# Design review of an antibody Fv against sulfur carrier protein ThiS

The surface under review, on sulfur carrier protein ThiS from Enterobacterales, comprised the N-terminal strands, a neighbouring helix and the adjoining loops. All structures and binding effects here were computed, not measured.

Target sequence: MKITVNGDEITQAEATTVLRLLEKLALNAPGTALALNASILPRTQWEHHALRDGDELVIFQAIAGG

Starting design: VH: QVQLQQSGTELKKPGASVKISCKATGYTVTSRWIEWIKQRPGHGLEWIGEIKAGSGVTNYNENFKGKATFTANTSSNTVYMQLSSLTSEDSAVYYCAREGKTNYLDYWGQGTLVTVSA VL: DIVMTQSQKFMSTSVGDRVSVTCKASQNIRRALAWYQEKPGQSPKTLIYSITTRHSGVPDRFTGSASGTDFTLTITNVQSEDLAEYFCQQMYMTPETFGGGTKLEIK

Here is the predicted structure of the unmutated complex.
């Protein structure tokens, strides 16, 4: 399965969930947000949402004011 | 204590098949991916593929498609790799290893030596 | 496939020394780099993941670093029990790939 993460094409296992991908990339810290195919995917859906070939992810860190 | 216990040494003839077991203790095998790795002198380590027990999802390195088949028995907390149509190129130590929460393998089995000779 | 290259196949050092094992990725692997130790007669053990994070029970004398796609495992105050082969691995893209290994001898 080929997907795009922040503009980079990567090869991942079939049926990889969003959460598995974020864990593998070490991008699951608090404050992480993502868009899947240009739509925000809520964190509550990451564990069960399976990625599909051609999916485009934009992953970003929301910085809390401080 | 997380532990992966593999089956013992196998001596096989060319053309035979072998089934290696990897029994998990200290955790439920369905909670993590198990990967299989081949180690042969002069060839380093090669990723064979992976299985998520329970769901049965498998992924194979293209070089091992048709050679390796992964299965699982969740009631015995065990995953298996079968190697078919053995040749001398299949003589190696085979490891199972558990995927960590990020991009690493956190626990390795002790290895299973497979020797293929006439 | 991403090629992981460990250009030094053998290194020799002495107890108390500092040694660096290097690994180069053929393309960007982000932080998906791990180091493993395989002692004679034993299976591999995990040392470091995500470039710099030590696995549980790994002594502070093992540290990891990176510059671009060049990765380094540094062992300070080398001990006799550090006699082993050291492998890097990437898990950023399938197929996952390993470096060819570096055998560390202790004089």
């Amino acid at each position: 399965m080929k997907i795009t993460v922040n503009g980079d094409e990567i090869t991942q296992a079939e049926a990889t969930t969003v959460l598995r991908l974020l864990e593998k990339l070490a991008l699951n810290a608090p404050g992480t947000a993502l868009a899947l195919n240009a739509s925000i995917l809520p964190r509550t859906q990451w564990e069960h949402h399976a990625l599909r070939d051609g999916d485009e992810l934009v992953i970003f860190q929301a910085i809390a004011g401080g | 204590q997380v532990q992966l216990q593999q089956s013992g040494t196998e001596l096989k003839k060319p053309g035979a098949s072998v089934k290696i077991s990897c029994k998990a203790t200290g955790y439920t095998v369905t909670s993590r991916w198990i990967e299989w790795i081949k180690q042969r002198p002069g060839h380093g380590l090669e990723w064979i593929g992976e299985i998520k027990a329970g769901s049965g999802v498998t992924n194979y390195n293209e070089n091992f498609k048709g050679k390796a088949t992964f299965t699982a028995n969740t009631s015995s907390n065990t995953v298996y790799m079968q190697l078919s149509s053995l040749t001398s190129e299949d003589s190696a130590v085979y490891y199972c290893a558990r995927e960590g929460k990020t991009n690493y393998l956190d626990y390795w089995g002790q290895g299973t030596l497979v020797t293929v000779s006439a | 496939d991403i090629v992981m290259t460990q250009s030094q196949k053998f290194m020799s050092t002495s107890v108390g020394d500092r040694v660096s094992v290097t690994c180069k990725a053929s393309q960007n692997i982000r932080r998906a780099l791990a180091w493993y130790q395989e002692k004679p007669g034993q299976s591999p053990k995990t040392l470091i993941y995500s470039i710099t994070t030590r696995h549980s029970g790994v002594p502070d004398r093992f540290t990891g670093s990176a510059s671009g796609t060049d990765f380094t495992l540094t062992i300070t105050n080398v001990q006799s029990e550090d006699l082993a082969e050291y492998f890097c691995q990437q898990m950023y893209m399938t197929p996952e790939t390993f470096g060819g290994g570096t055998k560390l001898e202790i004089k």

Numbering ran sequentially along each chain, not by an antibody scheme. Each trial was compared with the reference, the best design up to that point.

Trial 1. Heavy-chain Asn103Leu changed CDR-H3 of the starting design, which had no reliable pose and so no assignable contacts. The variant was predicted to bind much like the reference. Its pose was equally uncertain, and the mutation was dropped.

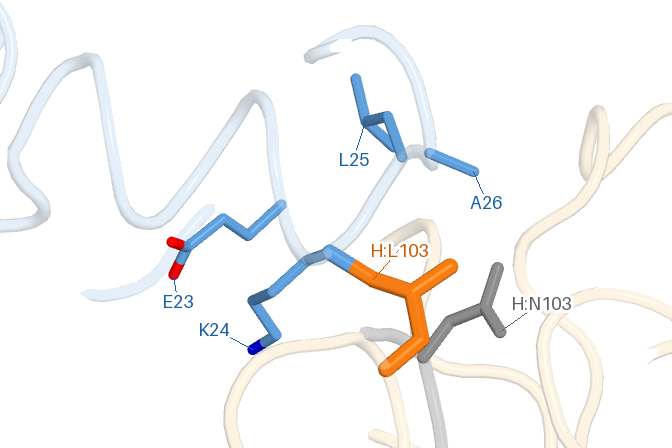
Heavy-chain Asn103Leu near target Glu23, Lys24, Leu25 and Ala26, with the old side chain gray, the new one orange and target residues blue. Each close-up shows one of several predicted models, with close polar atoms joined by dashes; some don't hold up in repeat predictions, and the text doesn't count them.

Trial 2. Heavy-chain Asn59Asp + light-chain Tyr92Trp added an acid to CDR-H2 and enlarged a ring in CDR-L3, where the original contacts were unknown. Predicted affinity fell below the reference's. With neither design reliably placed, no contact explained the loss, and the pair was discarded.

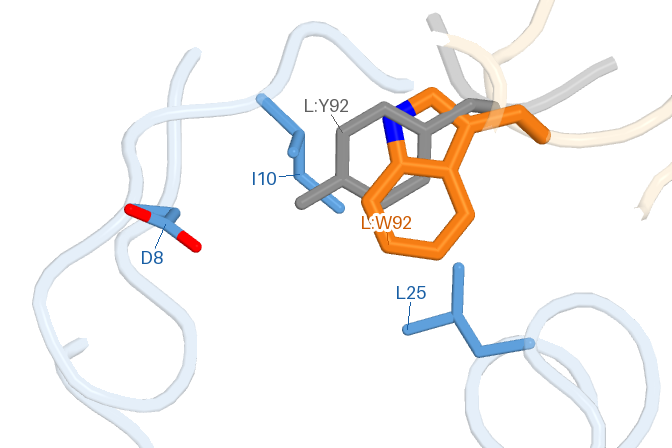
Light-chain Tyr92Trp near target Asp8, Ile10 and Leu25.

Trial 3. Heavy-chain Trp33Tyr + Val57Ile + Thr102Ser and light-chain Thr52Ser were conservative exchanges at positions without established partners. They made little difference to modelled complex formation. The pose remained unresolved, and none was kept.

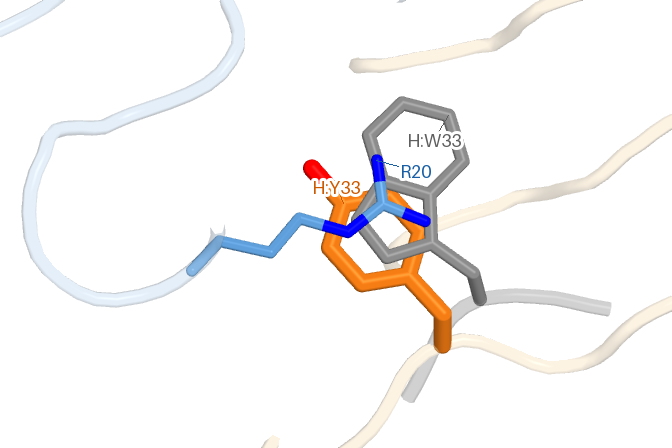
Heavy-chain Trp33Tyr near target Arg20.

Trial 4. Light-chain Met93Ser replaced a long hydrophobic CDR-L3 side chain, its contacts unknown, with a small polar one. Predicted binding went up, and the variant became the reference. A defined pose emerged, with the serine lying against target Ile10 and hydrogen-bonding to the backbone of target Thr11. A small hydroxyl side chain probably let the loop approach the strand and satisfy an exposed backbone group.

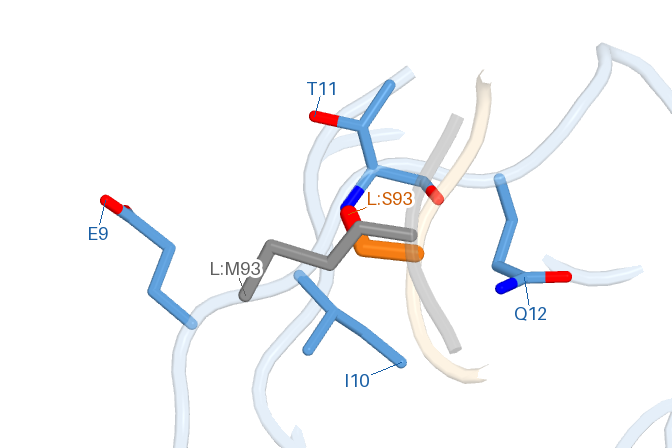
Light-chain Met93Ser near target Glu9, Ile10, Thr11 and Gln12.

Trial 5. Heavy-chain Glu99Gln neutralized a CDR-H3 residue that formed a salt bridge with target Arg20. The variant was predicted to bind far more loosely and was dropped. It had no dependable pose. Because glutamine nearly matches glutamate in shape, the missing charge was the likely cause.

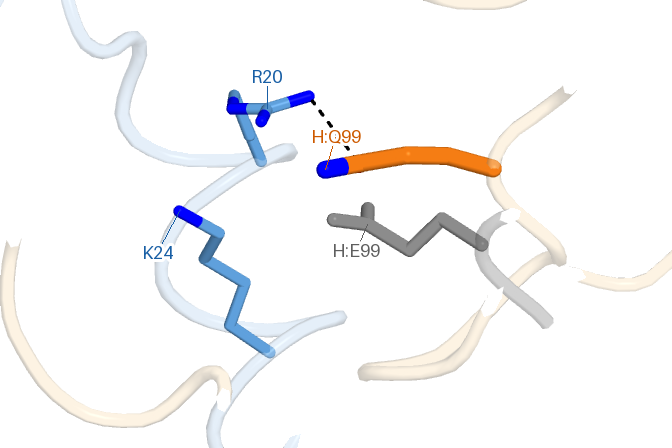
Heavy-chain Glu99Gln near target Arg20 and Lys24.

Trial 6. Heavy-chain Asn59Arg + light-chain Thr94Asn replaced an asparagine resting on target Ala13 and a threonine that contacted target Thr11 and shared a backbone hydrogen bond with it. Predicted affinity dropped sharply, and the reference stood. The binder could no longer be placed reliably. Arginine may have crowded target Ala13, but the two mutations were not tested separately.

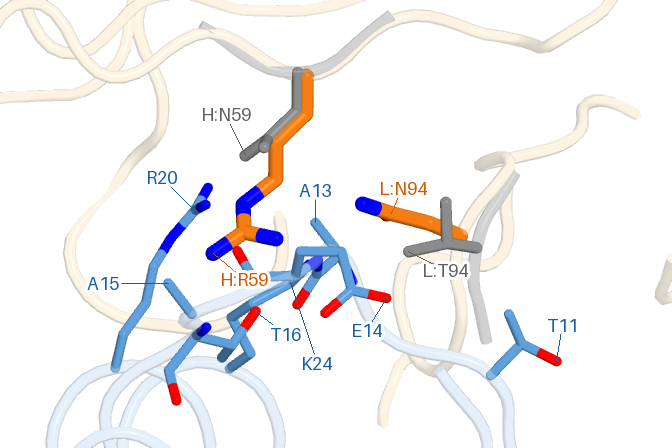
Light-chain Thr94Asn + heavy-chain Asn59Arg, overlaid on the earlier pose near target Thr11, Ala13, Arg20 and Lys24.

Trial 7. Heavy-chain Asn59Ala + Glu99Asp + Lys101Ala came with light-chain Ser50Lys. The heavy-chain residues had respectively contacted target Ala13, paired with target Arg20 and grazed target Glu23; the serine had no steady partner. The consequence for modelled complex formation was a large loss, and nothing was kept. No clear pose survived. Aspartate may have been too short to reach target Arg20, although any of the mutations could have contributed.

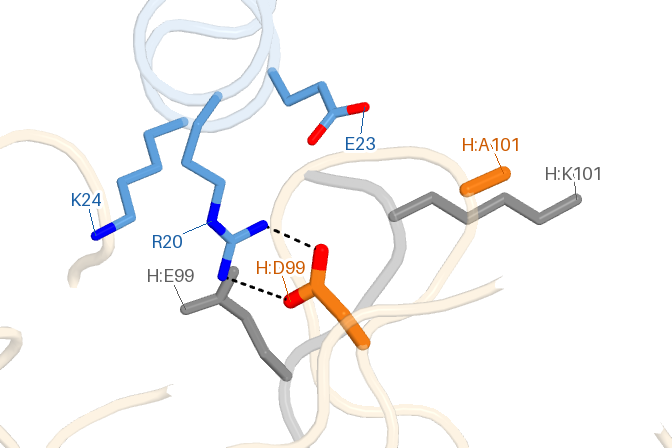
Heavy-chain Glu99Asp + Lys101Ala near target Arg20, Glu23 and Lys24.

Trial 8. Heavy-chain Glu50His + Lys101Arg + Asn103Lys accompanied light-chain Arg30Leu. The original glutamate and arginine had formed salt bridges with target Arg20 and Asp8, respectively. The lysine had brushed target Glu23, while the asparagine lay against target Lys24 and hydrogen-bonded to its backbone. Predicted binding went down steeply, and the set was rejected. The pose became uncertain, plausibly because charge pairs were removed while a lysine was added beside target Lys24.

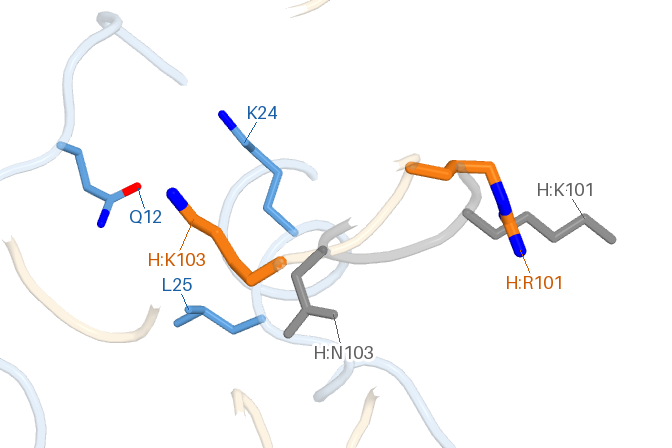
Heavy-chain Asn103Lys + Lys101Arg near target Gln12, Lys24 and Leu25.

Trial 9. Light-chain Ser93Ala removed the hydroxyl from the residue that met target Ile10 and bonded to the target Thr11 backbone. The variant was predicted to bind more loosely, so serine stayed. Alanine only grazed target Thr11 and Gln12, and light-chain Tyr92 lost its hydrogen bond and packing with target Asp8. The hydroxyl apparently helped position its neighbour as well.

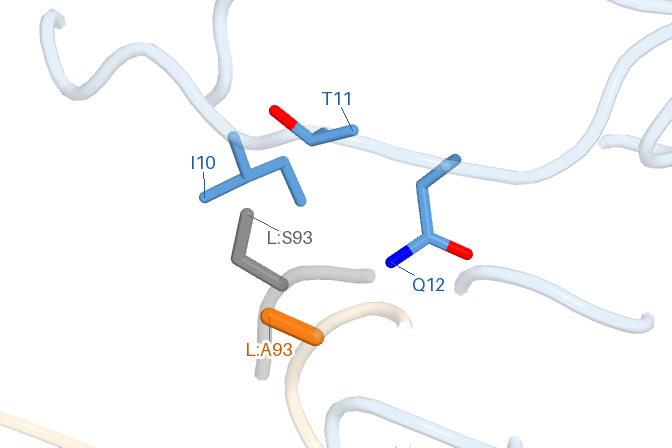
Light-chain Ser93Ala near target Ile10, Thr11 and Gln12.

Trial 10. Heavy-chain Thr102Arg joined light-chain Asn28Glu + Tyr92Trp + Ser93Thr. On the target, the threonine had bonded to the Glu23 backbone, the asparagine had brushed Asp8, the tyrosine had engaged Asp8, Ile10, Gln12 and Leu25, and the serine had held Ile10 and Thr11. Predicted affinity diminished, and the reference stood. The pose shifted: tryptophan kept target Ile10 and Leu25 but not Asp8, the new threonine and arginine made only glancing contacts, and light-chain Thr94 lost its backbone bond to target Thr11. Extra bulk may have displaced CDR-L3 from the strand.

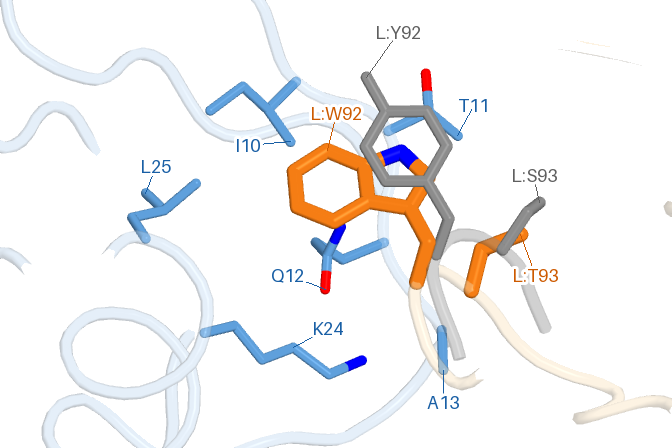
Light-chain Tyr92Trp + Ser93Thr near target Ile10, Thr11, Lys24 and Leu25, with the old binder overlaid on the new pose.

Trial 11. Heavy-chain Tyr104Arg + light-chain Thr94Asp replaced a tyrosine with no steady partner and the threonine backbone-bonded to target Thr11. Modelled complex formation gained, and both mutations entered the reference. Aspartate kept the threonine's contacts and added a salt bridge to target Lys24, which also paired with heavy-chain Glu50. Heavy-chain Trp33 and Thr102 gained packing on target Ala13 and Ala26, while CDR-H3 gave up hydrogen bonds to the helix backbone. The new acid was a plausible cause, though the arginine, still without a partner, could have acted indirectly.

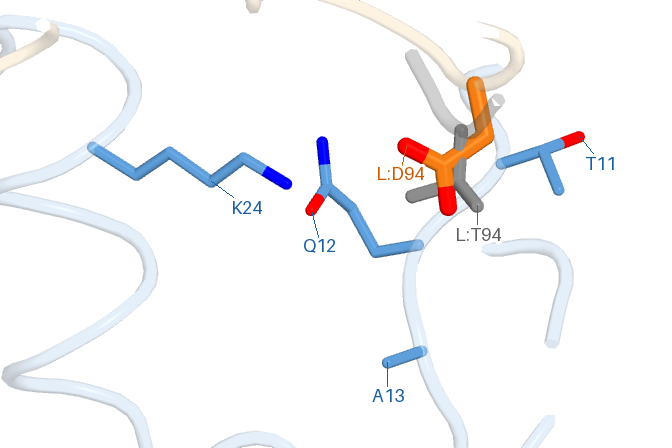
Light-chain Thr94Asp near target Thr11, Gln12, Ala13 and Lys24.

Trial 12. Heavy-chain Val57His came with light-chain Ala32His + Ser93Tyr + Asp94Leu. On the target, the valine had grazed Glu14, the alanine had rested on Leu25, and the serine and aspartate had held the strand, the latter also pairing with Lys24. The variant was predicted to bind far more loosely and was discarded. It lacked a credible pose, probably because larger side chains crowded close contacts while a salt bridge disappeared.

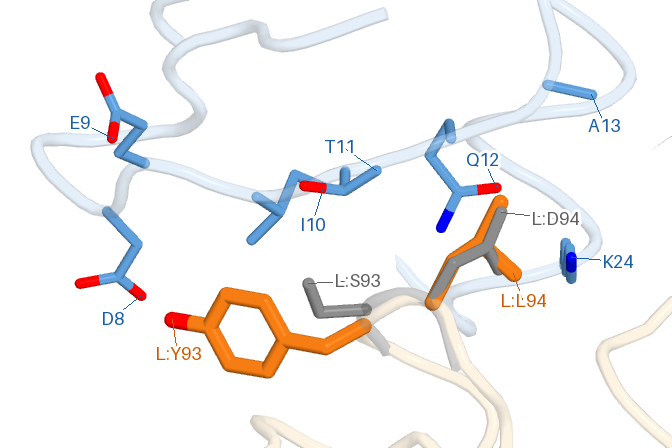
Light-chain Asp94Leu + Ser93Tyr, overlaid on the earlier pose near target Ile10, Thr11, Gln12 and Lys24.

Trial 13. Heavy-chain Arg32Tyr + light-chain Glu96Pro replaced an arginine without lasting target contact and a glutamate paired with target Lys24. Predicted affinity declined, and neither was kept. Neither new residue engaged the target steadily. Light-chain Asp94 gained contacts with target Gln12 and Ala13, but the heavy chain lost some with target Ala13, Lys24 and Ala26. The missing acid was a likely cause, though proline may also have reshaped the loop.

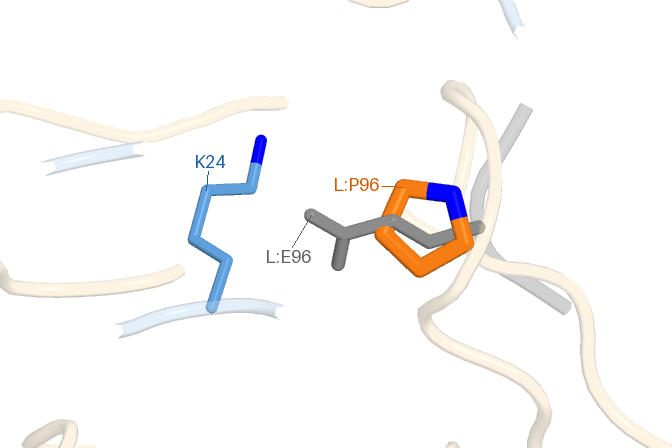
Light-chain Glu96Pro near target Lys24.

Trial 14. Heavy-chain Trp33Tyr + light-chain Arg31Met changed a ring lying against target Ala13 and Arg20 and an arginine skimming target Leu25 and Ala26. Predicted binding stayed about flat, leaving the reference unchanged. Tyrosine retained only target Arg20, and methionine skimmed the same residues as before. CDR-H3 contacts with the helix rearranged, and heavy-chain Glu50 lost target Lys24. The smaller ring appeared sufficient.

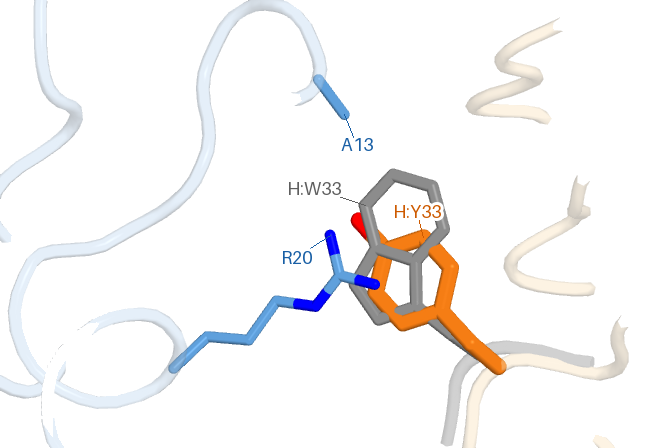
Heavy-chain Trp33Tyr near target Ala13 and Arg20.

Trial 15. Heavy-chain Lys101Ser + light-chain Asp94Val replaced a lysine brushing target Glu23 and Lys24 and the aspartate engaging target Thr11 and Lys24. The variant was predicted to bind far more loosely and was dropped. Valine kept the backbone bond and lay along target Thr11 to Ala13, but offered no charge. Heavy-chain Glu50 also lost target Lys24, heavy-chain Trp33 lost target Ala13, and light-chain Ala32 lost target Leu25. Nonpolar contact seemingly could not replace the salt bridge, although the lysine mutation may have contributed.

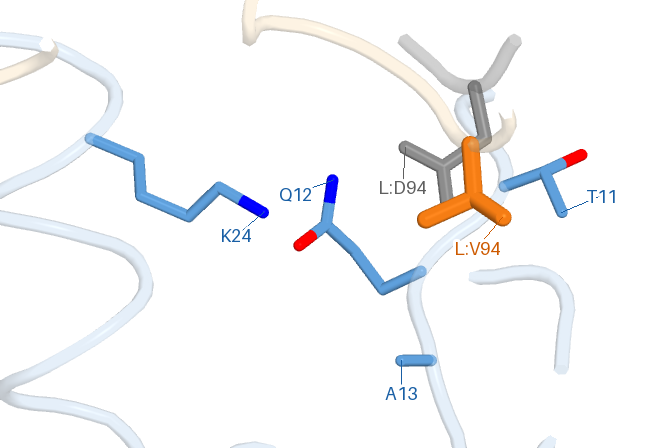
Light-chain Asp94Val near target Thr11, Gln12, Ala13 and Lys24.

Trial 16. Heavy-chain Trp33Tyr + Val57Leu altered the ring on target Ala13 and Arg20 and the valine just reaching target Glu14. Predicted affinity was roughly retained, and the reference stood. Tyrosine again kept target Arg20, while leucine only grazed target Glu14 and Ala15, suggesting a tolerant position at the rim.

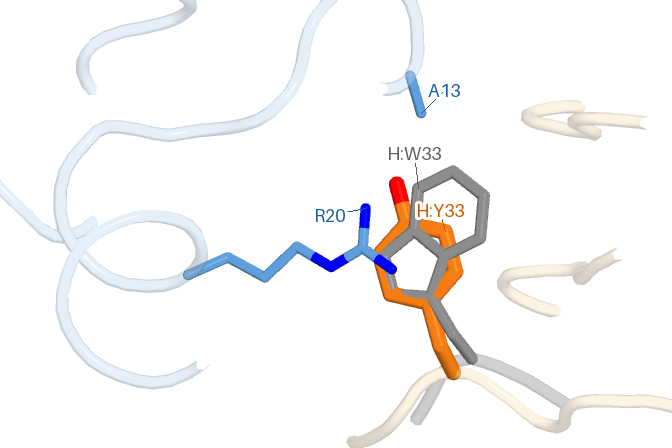
Heavy-chain Trp33Tyr beside target Ala13 and Arg20.

Trial 17. Heavy-chain Asn59Leu + Thr102Arg changed residues resting on target Ala13 and Ala26, respectively. The result for modelled complex formation was a loss, and both were dropped. Leucine kept its contact, arginine found no steady partner, and heavy-chain Asn103 lost a backbone bond to target Glu23. Arginine, also present in trial 10, may have been poorly accommodated beside the helix, but it was never tested alone.

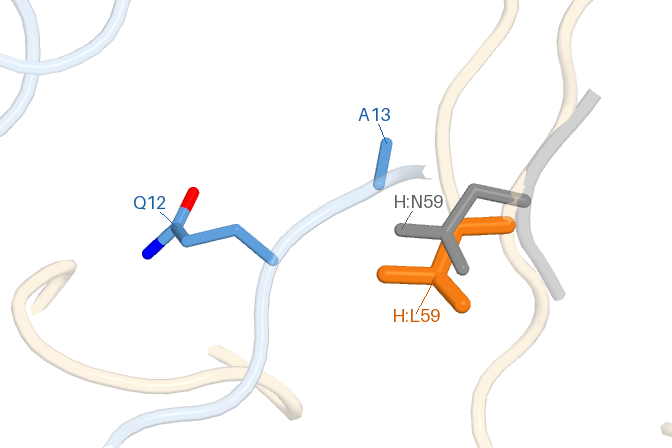
Heavy-chain Asn59Leu near target Gln12 and Ala13.

Trial 18. Heavy-chain Trp33Tyr + Val57Leu joined light-chain Arg31Met + Met91Val. On the target, the tryptophan had covered Ala13 and Arg20, the valine had grazed Glu14, the arginine had skimmed Leu25 and Ala26, and the methionine had lain against Lys24. Predicted binding went up, and all four were kept. Light-chain Val91 still met target Lys24, and the other new residues behaved as in trials 14 and 16. Heavy-chain Glu50, Thr102 and Asn103 lost interactions with target Lys24, Ala26 and Glu23, so the contacts did not explain the gain. Only light-chain Met91Val was previously untried, but the combination could equally have been responsible.

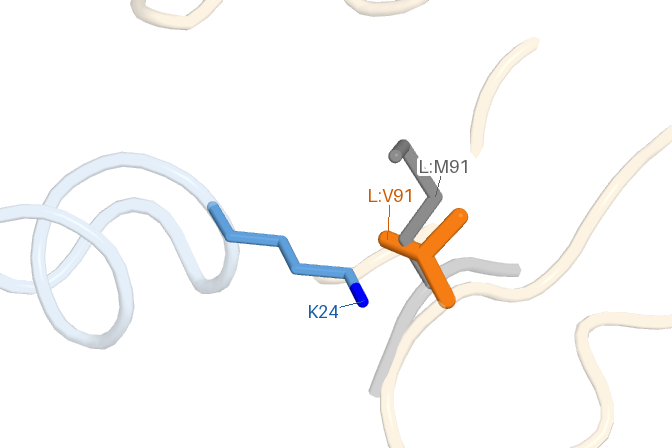
Light-chain Met91Val near target Lys24.

The best design came from trial 18: VH: QVQLQQSGTELKKPGASVKISCKATGYTVTSRYIEWIKQRPGHGLEWIGEIKAGSGLTNYNENFKGKATFTANTSSNTVYMQLSSLTSEDSAVYYCAREGKTNRLDYWGQGTLVTVSA VL: DIVMTQSQKFMSTSVGDRVSVTCKASQNIRMALAWYQEKPGQSPKTLIYSITTRHSGVPDRFTGSASGTDFTLTITNVQSEDLAEYFCQQVYSDPETFGGGTKLEIK

It carried heavy-chain Trp33Tyr + Val57Leu + Tyr104Arg and light-chain Arg31Met + Met91Val + Met93Ser + Thr94Asp. It was predicted to bind far better than the starting design, with moderate confidence in the modelled interface.

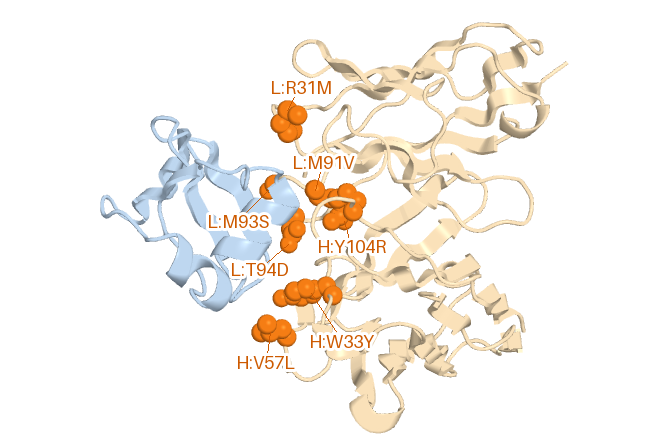
The whole final complex, with the target pale blue, the binder pale orange and side chains that differ from the start as orange spheres.

Overall, the predictions favored acids facing the basic residues of the target helix. Heavy-chain Glu50 and Glu99 paired with target Arg20, supported by an aromatic ring at heavy-chain position 33, while light-chain Asp94 and Glu96 paired with target Lys24, supported by nonpolar light-chain Val91. Among these, only heavy-chain Glu99 was tested alone.

Along the target strand, the predictions favored a closely fitted CDR-L3: small, hydroxyl-bearing light-chain Ser93, a backbone bond from light-chain position 94 to target Thr11, and light-chain Tyr92 spanning target Asp8, Ile10 and Leu25. Light-chain Arg30 on target Asp8, light-chain Ala32 on target Leu25 and heavy-chain Asn59 on target Ala13 completed the interface.

The predictions disfavored removing those acids or the serine's hydroxyl. On the weaker evidence of combined mutations, they also disfavored shortening heavy-chain Glu99, enlarging light-chain positions 32 and 92, replacing heavy-chain Asn59 and placing arginine at heavy-chain position 102. Every residue larger than serine at light-chain position 93 accompanied weaker predicted binding, whereas heavy-chain position 57 and light-chain position 31, both at the rim, appeared to leave some room for variation.